# A minibinder against a Bacteroidota acylneuraminate cytidylyltransferase

The surface covered by the binder is formed by a tyrosine-bearing helix, the start of a second helix and the neighboring loops of an acylneuraminate cytidylyltransferase from Bacteroidota. It presents aromatic rings, prolines and other nonpolar groups, interspersed with charges of both signs. The binder is a helical protein of 71 residues. All structures and outcomes described here are predictions, with no measurement of affinity behind them.

Target sequence: MTPGYKSMAAVAIIQARMGSTRLRGKSLMPLAGVPLLKRVISSVQRNAFINNVIVATSTLPEDDPIEAYCQYLDIDCVRGDSKDVLSRFVKAAEGLPGTDNIVRVTADNPFNRHDVSADLYETHVTGGYDYTYVDGLSHIAYEVINVGALRKIWDSATLNEYHREHVTPYFRDNPEQFKLHCVNSDYEGLRPQTDKLLTVDSAEDHQRIEKMIIDINYDKQPDMDFNEIYQWLKLNIHQ

Starting binder sequence: DRVREFRSLVRRASRTEHARTREGKRELALFRAIGELLKRFGDAAVPVFIRELRDALRNNPNAGEFRRIFR

Modelled complex:
């Protein structure tokens, strides 16, 4: 039993930018009357294992509204390089003990399987892993990263632009340097082909998800069983 | 021009005694975010903060002026 047990709480770091090639201004664009970023923050905050949320955005002027909105919501916000997302994560984790853990969240995934994310986090802590993730990467379950391991990546001489932009590929490219845990999506009851429909990336995604939120009355029941979401998708998407 | 009018009102609201309070500072942060969205994406982007704006205006001394902009 290690000191990491008192650190069963994690800091969530949400990467968010206004810049998007397919849906400009997406992070603050309303989704059924609520800005996308607020939906992501709220979803993250419903996880009992998360004790703090930090939004990591860029220093570009177009991202000033993200910082201002975080101030309004009383949510911590750090700003850094627009392309070097890894550097923003390192900055957001500054001052945390190396034995602490963070979860990586992208601001285009407003829904989360909280049961799966909690199980992933418990497994991560119990196993003492550096990085825990779902195979193929999940749209509705988080990635878990040890702070010490994040700093080891940051100090690496072989870090390239792709690693900096996407944060976690260095772990998967260098598995011999880290204690990794990859969860099989089928075992956790994840549905990768359906789950990706819950990401807001295009105008079509936005329209679909907005209709869903309204139809299932999601805002009155934000902790509803994911089967309600899957049932709606089954009936409203030509599958 | 709604964008210019909104930004002018935010500047005026920032000079009130209310703006010095914790609540007023939070409200100004929201108004500045809305102003930037208006500047970058036009009028259509702003009404989408209506719920947050209505809540932020509950006790704001400039509430009437802000509501008129969005009617």
């Amino acid at each position: 039993m290690t000191p990491g047990y008192k650190s069963m709480a994690a800091v969530a770091i949400i990467q968010a930018r206004m810049g998007s090639t397919r849906l400009r201004g997406k992070s603050l664009m309303p989704l059924a009357g609520v800005p996308l970023l607020k939906r992501v923050i709220s979803s993250v905050q419903r996880n009992a294992f998360i004790n703090n949320v930090i939004v990591a955005t860029s220093t570009l002027p177009e991202d000033d509204p993200i910082e201002a909105y975080c101030q309004y919501l009383d949510i911590d916000c750090v700003r850094g390089d627009s392309k070097d997302v890894l550097s923003r994560f390192v900055k957001a984790a500054e001052g945390l003990p190396g034995t602490d853990n963070i979860v990586r969240v992208t601001a285009d995934n407003p829904f989360n399987r909280h049961d799966v994310s909690a199980d992933l986090y418990e497994t991560h802590v119990t196993g003492g892993y550096d990085y825990t993730y779902v195979d193929g990467l999940s749209h509705i379950a988080y990635e878990v990263i040890n702070v010490g391991a994040l700093r080891k990546i940051w100090d690496s001489a072989t870090l390239n632009e792709y690693h900096r932009e996407h944060v976690t590929p260095y772990f998967r490219d260098n598995p011999e340097q880290f204690k990794l845990h990859c969860v099989n999506s089928d075992y956790e009851g994840l549905r990768p082909q359906t789950d990706k429909l819950l990401t807001v990336d295009s105008a079509e995604d936005h329209q679909r998800i907005e209709k869903m939120i309204i139809d299932i009355n999601y805002d009155k029941q934000p902790d509803m069983d994911f089967n309600e979401i899957y049932q709606w998708l089954k009936l409203n998407i030509h599958q | 021009d709604r964008v210019r009018e909104f930004r002018s009102l935010v500047r005026r609201a920032s000079r009130t005694e209310h703006a010095r309070t914790r609540e007023g500072k939070r409200e100004l942060a929201l108004f500045r975010a809305i102003g930037e969205l208006l500047k970058r994406f036009g009028d259509a982007a702003v009404p989408v903060f209506i719920r947050e704006l209505r809540d932020a205006l509950r006790n704001n001394p400039n509430a009437g002026e802000f509501r008129r902009i969005f009617r």

The starting binder meets the target through its helices 2 and 3. Along helix 2, R26, A29 and L30 gather around target Y72, while E36, L37, R40 and F41 reach target P65, L28, E62 and the M18/R24 pair, respectively. From helix 3, V48 touches target P30, F49 touches target Y69, and E52 pairs with target K38. Each round edits the best design so far, called the template.

Round 1. Our calculations indicate that R26M with L30V, both in helix 2, strongly disfavors complex formation. In the template, binder R26 lies along target Y72 and hydrogen-bonds to its backbone, and binder L30 rests against target Y69 and Y72. The mutant cannot be placed reliably on the target. Methionine lacks arginine's hydrogen-bond donors, and valine is shorter than leucine and less suited to a helix. Either could loosen the hold on the tyrosines, and both edits are discarded.

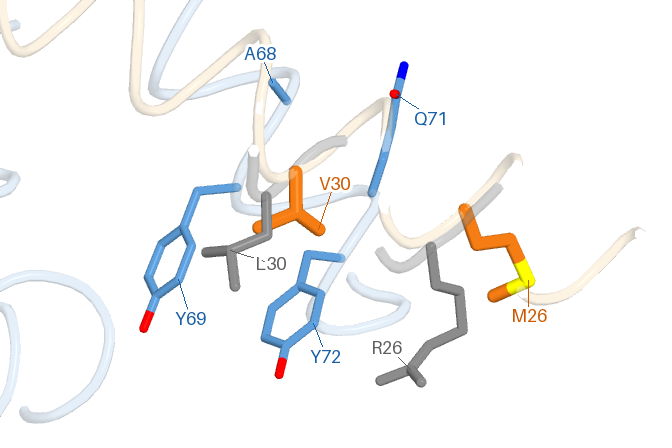
Binder edits L30V and R26M, overlaid on the template's pose near target Y69, Q71 and Y72, with old side chains in gray, new ones in orange and target residues in blue. Throughout, dashed lines are the polar contacts of just the one model drawn; the text follows the consensus of the predictions, so the two can differ.

Round 2. The F49H mutant should bind the target about as avidly as the template does. Binder F49, in helix 3, leans on target Y69, whereas the smaller, more polar histidine makes no persistent contact. That ring contact appears to contribute little in the starting design. With nothing gained, the template keeps F49.

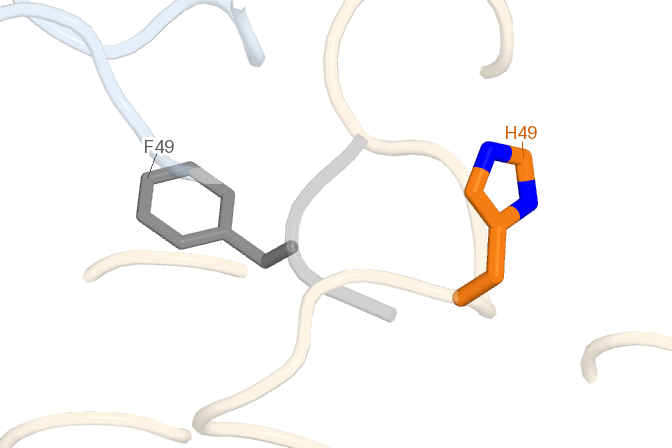
Binder edit F49H, with the old binder overlaid on the new pose and no target residue near enough to draw.

Round 3. In silico, A33R with E52K should lower affinity sharply. Binder A33, in helix 2, only grazes target P65, A68 and Y69. Binder E52, in helix 3, forms a salt bridge with target K38, hydrogen-bonds to target Y69, and meets target Y72 through a backbone hydrogen bond and side-chain contact. No dependable binding mode emerges for the mutant. Lysine would put like charges together at target K38, and arginine may be too bulky for the space alanine occupies. The two effects cannot be separated, and neither edit is kept.

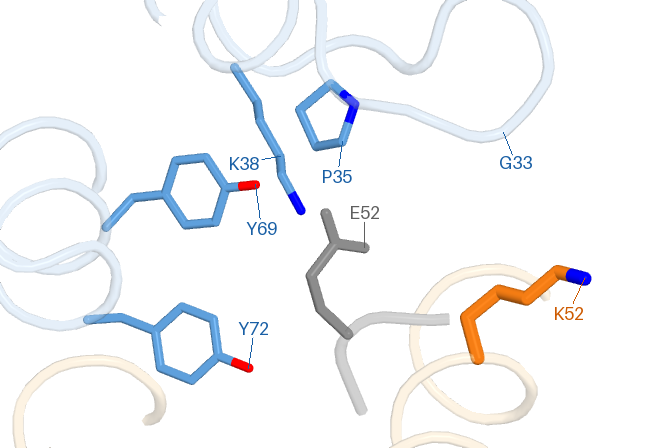
Binder edit E52K, overlaid on the template's pose near target K38, Y69 and Y72.

Round 4. Binding after R26L, A29G and E52R is predicted to be much weaker. All three binder positions touch target Y72 in the template, and A29 also touches target Q71. The mutant has no well-defined placement. Leucine cannot make the side-chain hydrogen bond of R26, glycine removes a methyl group and tends to destabilize helices, and arginine again reverses the charge facing target K38. The result is consistent with a preference for an acid at binder position 52, without isolating it. The template stands.

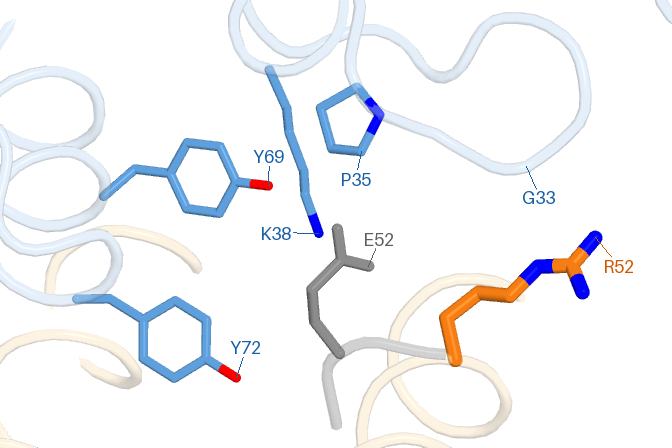
Binder edit E52R, overlaid on the template's pose near target K38, Y69 and Y72.

Round 5. Our calculations indicate that F49M is roughly neutral toward complex formation. Methionine preserves the contact that binder F49 makes with target Y69, although binder E52 no longer rests against target Y72. Taken with the histidine of round 2, this suggests that position 49 tolerates both a flexible nonpolar chain and a polar ring in this template. The edit is not adopted.

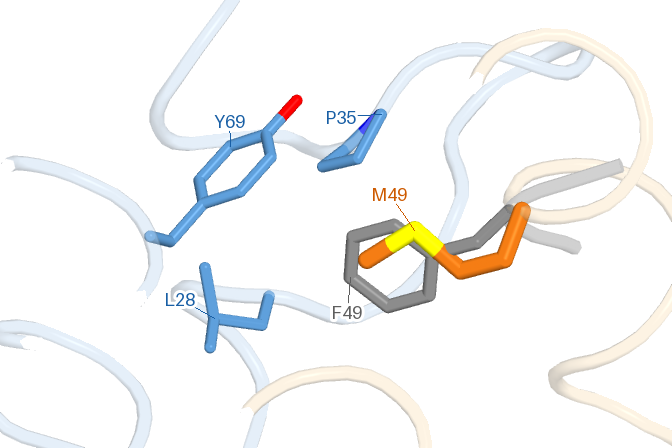
Binder edit F49M with target L28, P35 and Y69.

Round 6. The mutant carrying L30E and F41E should bind far less avidly than the template. Binder L30 lies against the two target tyrosines, and binder F41, at the far end of helix 2, lies against target M18 and R24. With both replaced, the complex cannot be modelled with confidence. A carboxylate pressed against aromatic rings would give up its water for little return, while one near an arginine might find a partner. This pair alone cannot apportion the loss, and it is discarded.

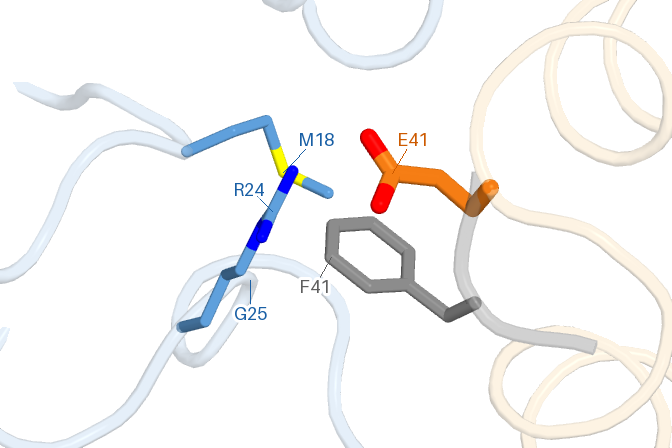
Binder edit F41E with target M18, R24 and G25.

Round 7. In silico, F41I with D55W should lower affinity greatly. In the template, binder F41 covers target M18 and R24, and binder D55, in helix 3, just brushes target Y72. The mutant's position on the target is uncertain. Isoleucine has less reach than phenylalanine and no ring to set against an arginine, while tryptophan may crowd the residues already around target Y72. Either explanation is plausible, and the template is unchanged.

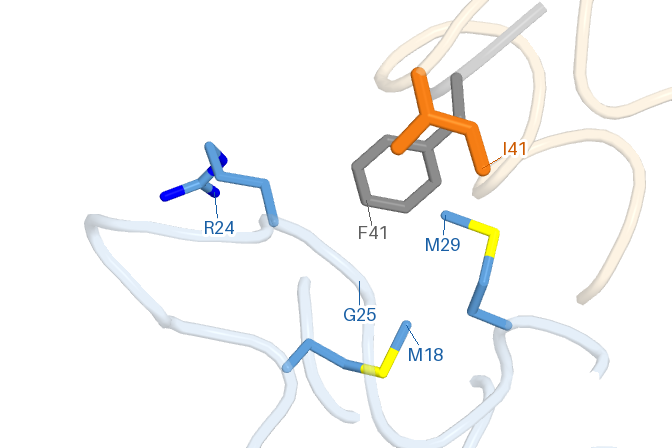
Binder edit F41I with target M18, R24, G25 and M29.

Round 8. Binding after L37F is expected to be about the same. Binder L37, in helix 2, touches target L28, and phenylalanine keeps that contact while extending to target M18 and P65. This nonpolar patch seems to have room for a larger side chain, but the broader contact brings no clear benefit. Leucine stays.

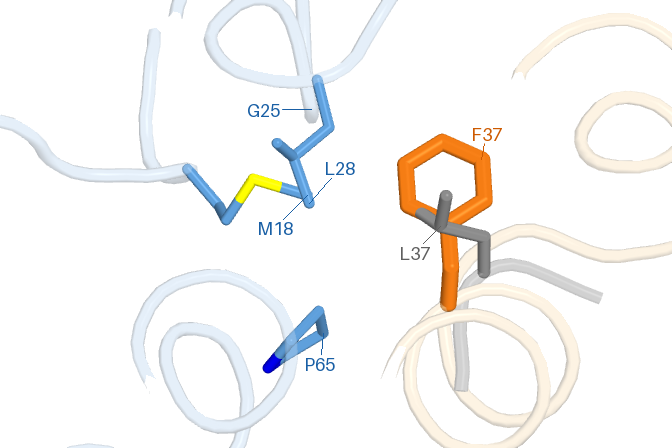
Binder edit L37F with target M18, L28 and P65.

Round 9. Our calculations indicate that E36Y, R40Q and F41E, all in helix 2, together strongly favor complex formation. Where binder E36 touches only target P65, tyrosine spreads across target D64, P65 and A68. Where binder R40 lies against target E62, glutamine keeps that contact, adds target P65 and hydrogen-bonds to the backbone of target P61. Binder E41 trades the contacts of phenylalanine for a salt bridge with target R24. Elsewhere, binder R51 comes to rest on target G33.

Each edit makes chemical sense: a ring covers a proline and removes an acid from beside an acidic stretch, an amide finds the backbone, and a carboxylate meets an arginine. None can be credited alone. Because F41E is compatible with a large gain here, L30E becomes the likelier cause of the loss in round 6. The triple mutant is the new template.

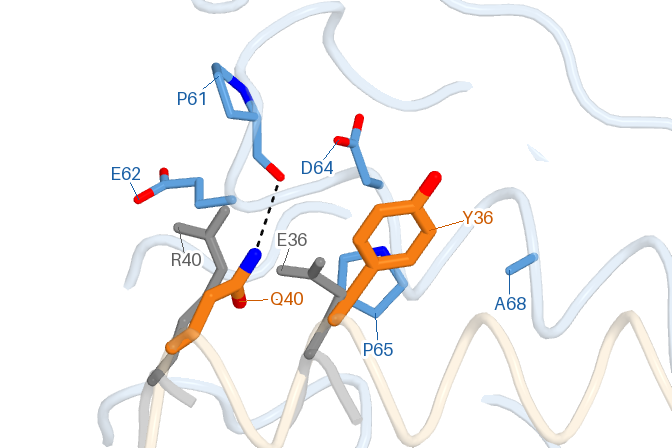
Binder edits R40Q and E36Y with target P61, E62, D64, P65 and A68.

Round 10. The mutant with R32K, L37D and R51Q should bind much less avidly than the template. Binder R32, in helix 2, now hydrogen-bonds to target Q71, binder L37 touches target P65, and binder R51, in helix 3, touches target G33. No credible arrangement is found for the mutant complex. Aspartate puts a charge on the patch that accepted leucine and phenylalanine, which makes it a reasonable suspect, although shortening either arginine may also matter. None of the edits is retained.

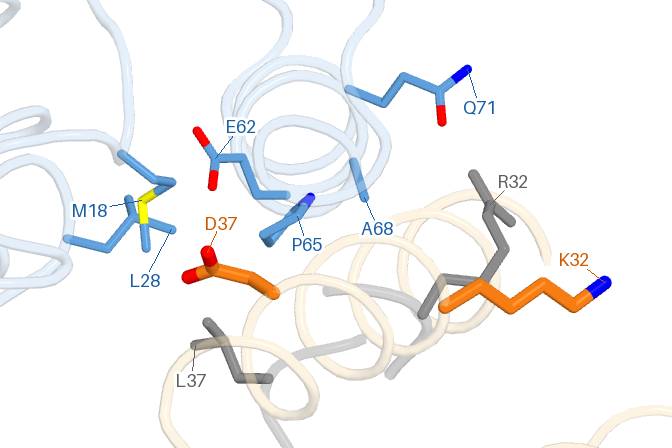
Binder edits L37D and R32K, overlaid on the template's pose near target L28, P65 and Q71.

Round 11. In silico, V48I with R51M, both in helix 3, should lower affinity. Isoleucine touches target L28 and P30 just as binder V48 does, but methionine only skims target G33, where R51 rests. Binder F49 loses the contacts it has in this template with target L28 and P35, and binder Q40 loses contact with target E62, while binder A56 gains target Y72. The pattern suggests a small shift of the binder away from the target's loops, which either edit could cause. Both are dropped.

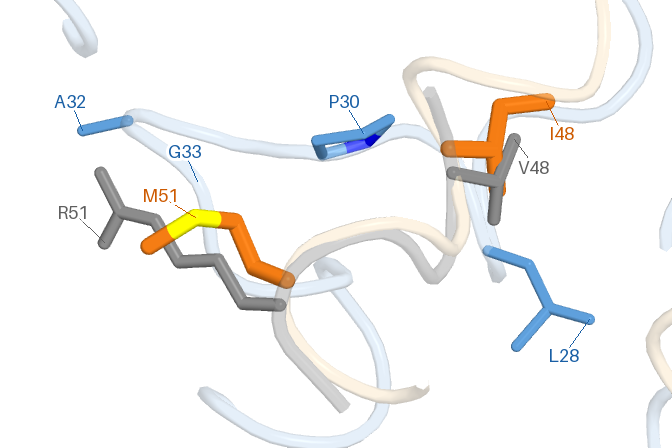
Binder edits V48I and R51M with target L28, P30 and G33.

Round 12. Binding after R2P is predicted to be stronger. Neither arginine nor proline at this position, at the start of binder helix 1, makes lasting contact with the target. The interface nevertheless adjusts: binder Q40 moves its hydrogen bond from the backbone of target P61 to that of E62, and binder A45 and V48 gain target P30 and P35, respectively. Binder A33 loses target Y69, and Q40 loses target P65. These exchanges do not clearly explain the gain. Proline is well suited to the first turn of a helix, so the benefit may lie in the binder's own fold. R2P joins the template.

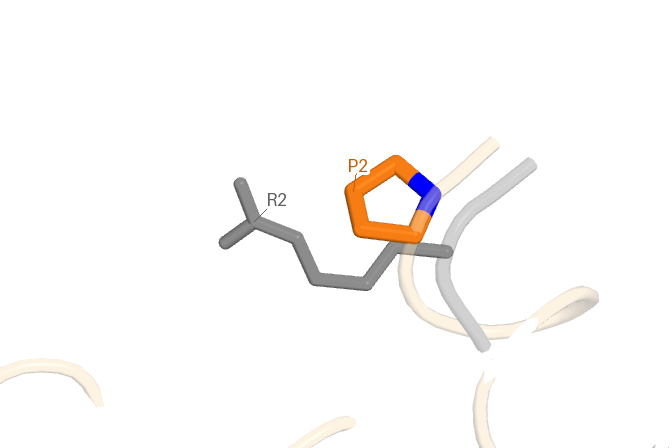
Binder edit R2P, with no target residue near enough to draw.

Round 13. Our calculations indicate that L30S strongly disfavors complex formation. Binder L30 sits against target Y69 and Y72, and with serine in its place the binder has no reliable footing. This single edit isolates a position that rounds 1 and 6 changed only in company. Serine is small and polar, valine short and glutamate charged, so all three results fit the inference that the tyrosines need a nonpolar side chain with leucine's reach. L30 is kept.

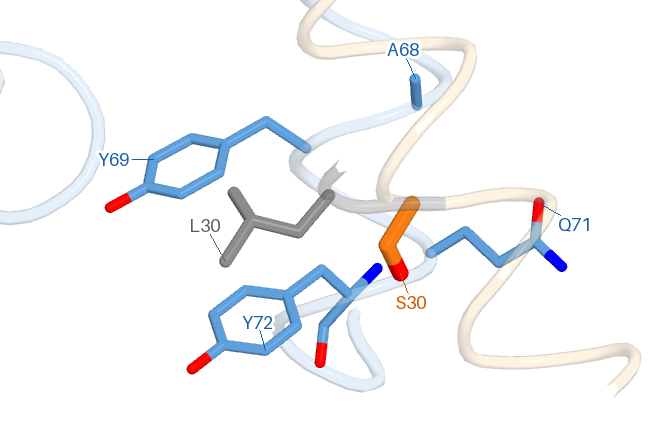
Binder edit L30S, overlaid on the template's pose near target Y69, Q71 and Y72.

Round 14. The mutant combining L30P and F49L should bind far less avidly than the template. Binder L30 contacts both target tyrosines, and binder F49 here spans target L28, P35 and Y69. The mutant yields no trustworthy model of the complex. A proline in the middle of helix 2 removes leucine's bulk and breaks the helical hydrogen bonding. It is the more probable cause, given the earlier tolerance at position 49, though F49L is not tested alone. The template stands.

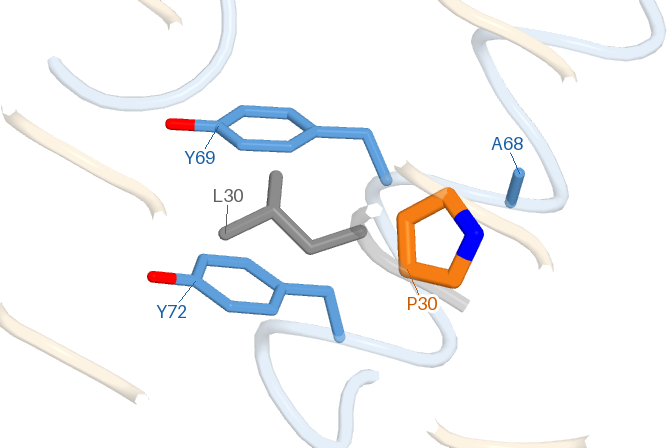
Binder edit L30P with target A68, Y69 and Y72.

Round 15. In silico, E17P with D43P should raise affinity. Binder position 17 lies in a loop and position 43 at the start of helix 3, and neither holds a contact with the target before or after editing. Elsewhere, binder R26 gains target D74, A33 regains target Y69 and L37 regains target L28, while binder A45 loses target P30. Prolines at such sites may stiffen the backbone and steady the binding helices, though the removal of acidic side chains could also contribute. Both edits enter the template.

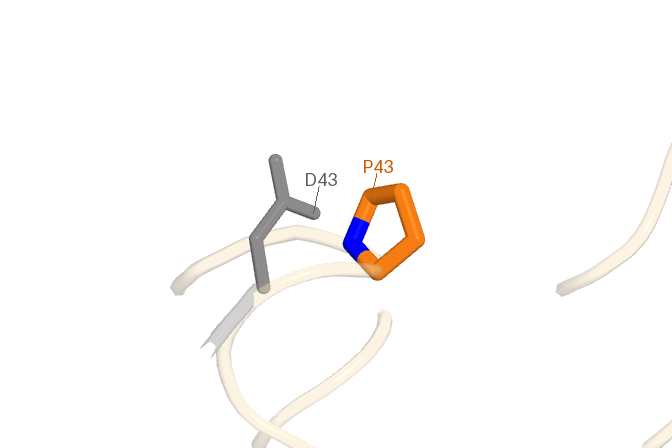
Binder edit D43P, with no target residue near enough to draw.

Round 16. Binding after R26Y and L37V is expected to be much weaker. Binder R26 hydrogen-bonds to the backbone of target Y72 and lies against Y72 and D74, while binder L37 spans target L28 and P65. The mutant's binding mode is left unresolved. Tyrosine lacks the charge and flexibility of arginine, and valine may be too short to span the patch. As in rounds 1 and 4, R26 is replaced alongside another interface residue, so its own share remains uncertain. The edits are discarded.

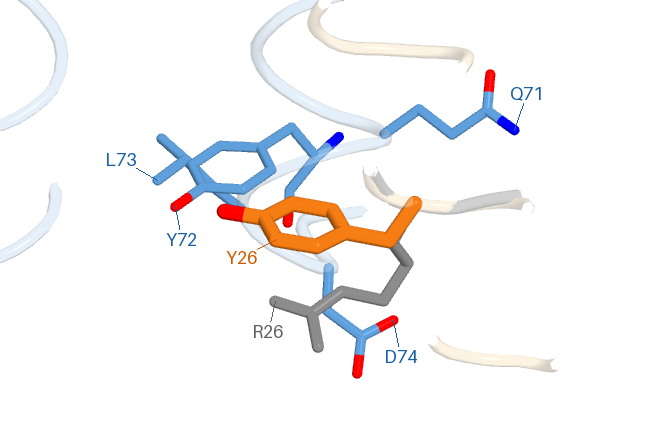
Binder edit R26Y, overlaid on the template's pose near target Q71, Y72, L73 and D74.

The best design overall is the template from round 15, which carries R2P, E17P, E36Y, R40Q, F41E and D43P. It is predicted to bind far better than the starting design, and its interface is modelled with confidence.

Final binder sequence: DPVREFRSLVRRASRTPHARTREGKRELALFRAIGYLLKQEGPAAVPVFIRELRDALRNNPNAGEFRRIFR

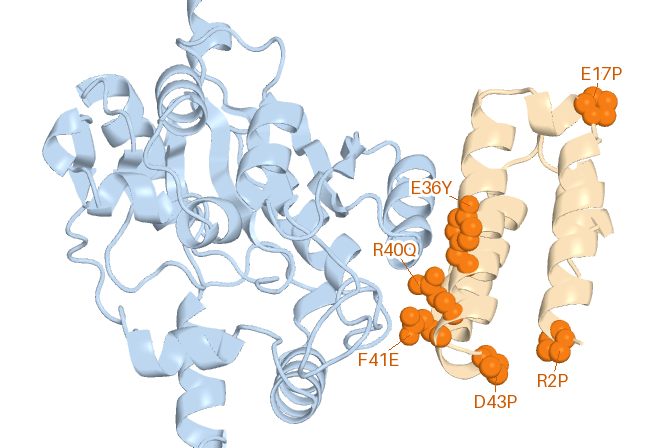
The whole final complex, with the target in pale blue, the binder in pale orange and side chains that differ from the start as orange spheres.

The predictions favor a binder that encloses target Y69 and Y72 with nonpolar side chains. Leucine at binder position 30 has the most direct support, and it is accompanied by small alanines at 29, 33 and 56. Along the neighboring surface, the favored design sets leucine at 37 against target L28 and P65, with phenylalanine an apparent alternative, and valine at 48 and phenylalanine at 49 against the target loop around P30 and P35. Position 49 appears forgiving, at least in the starting design.

Around this core, the predictions favor matched polar partners: binder E52 for target K38 and Y69, R26 for the backbone of target Y72, and R22 for target D74. The large computed gain comes from a combination of binder Y36 over target P65, Q40 at the backbone near target E62, and E41 opposite target R24. Prolines away from the interface, in a loop or at the start of a helix, are also favored.

The predictions argue against shortening binder position 30 or making it polar, and against proline there. With less certainty, since these edits come only in combinations, they also argue against a positive charge at 52, the loss of arginine at 26, a short or acidic residue at 37, and bulky side chains at 33 or 55.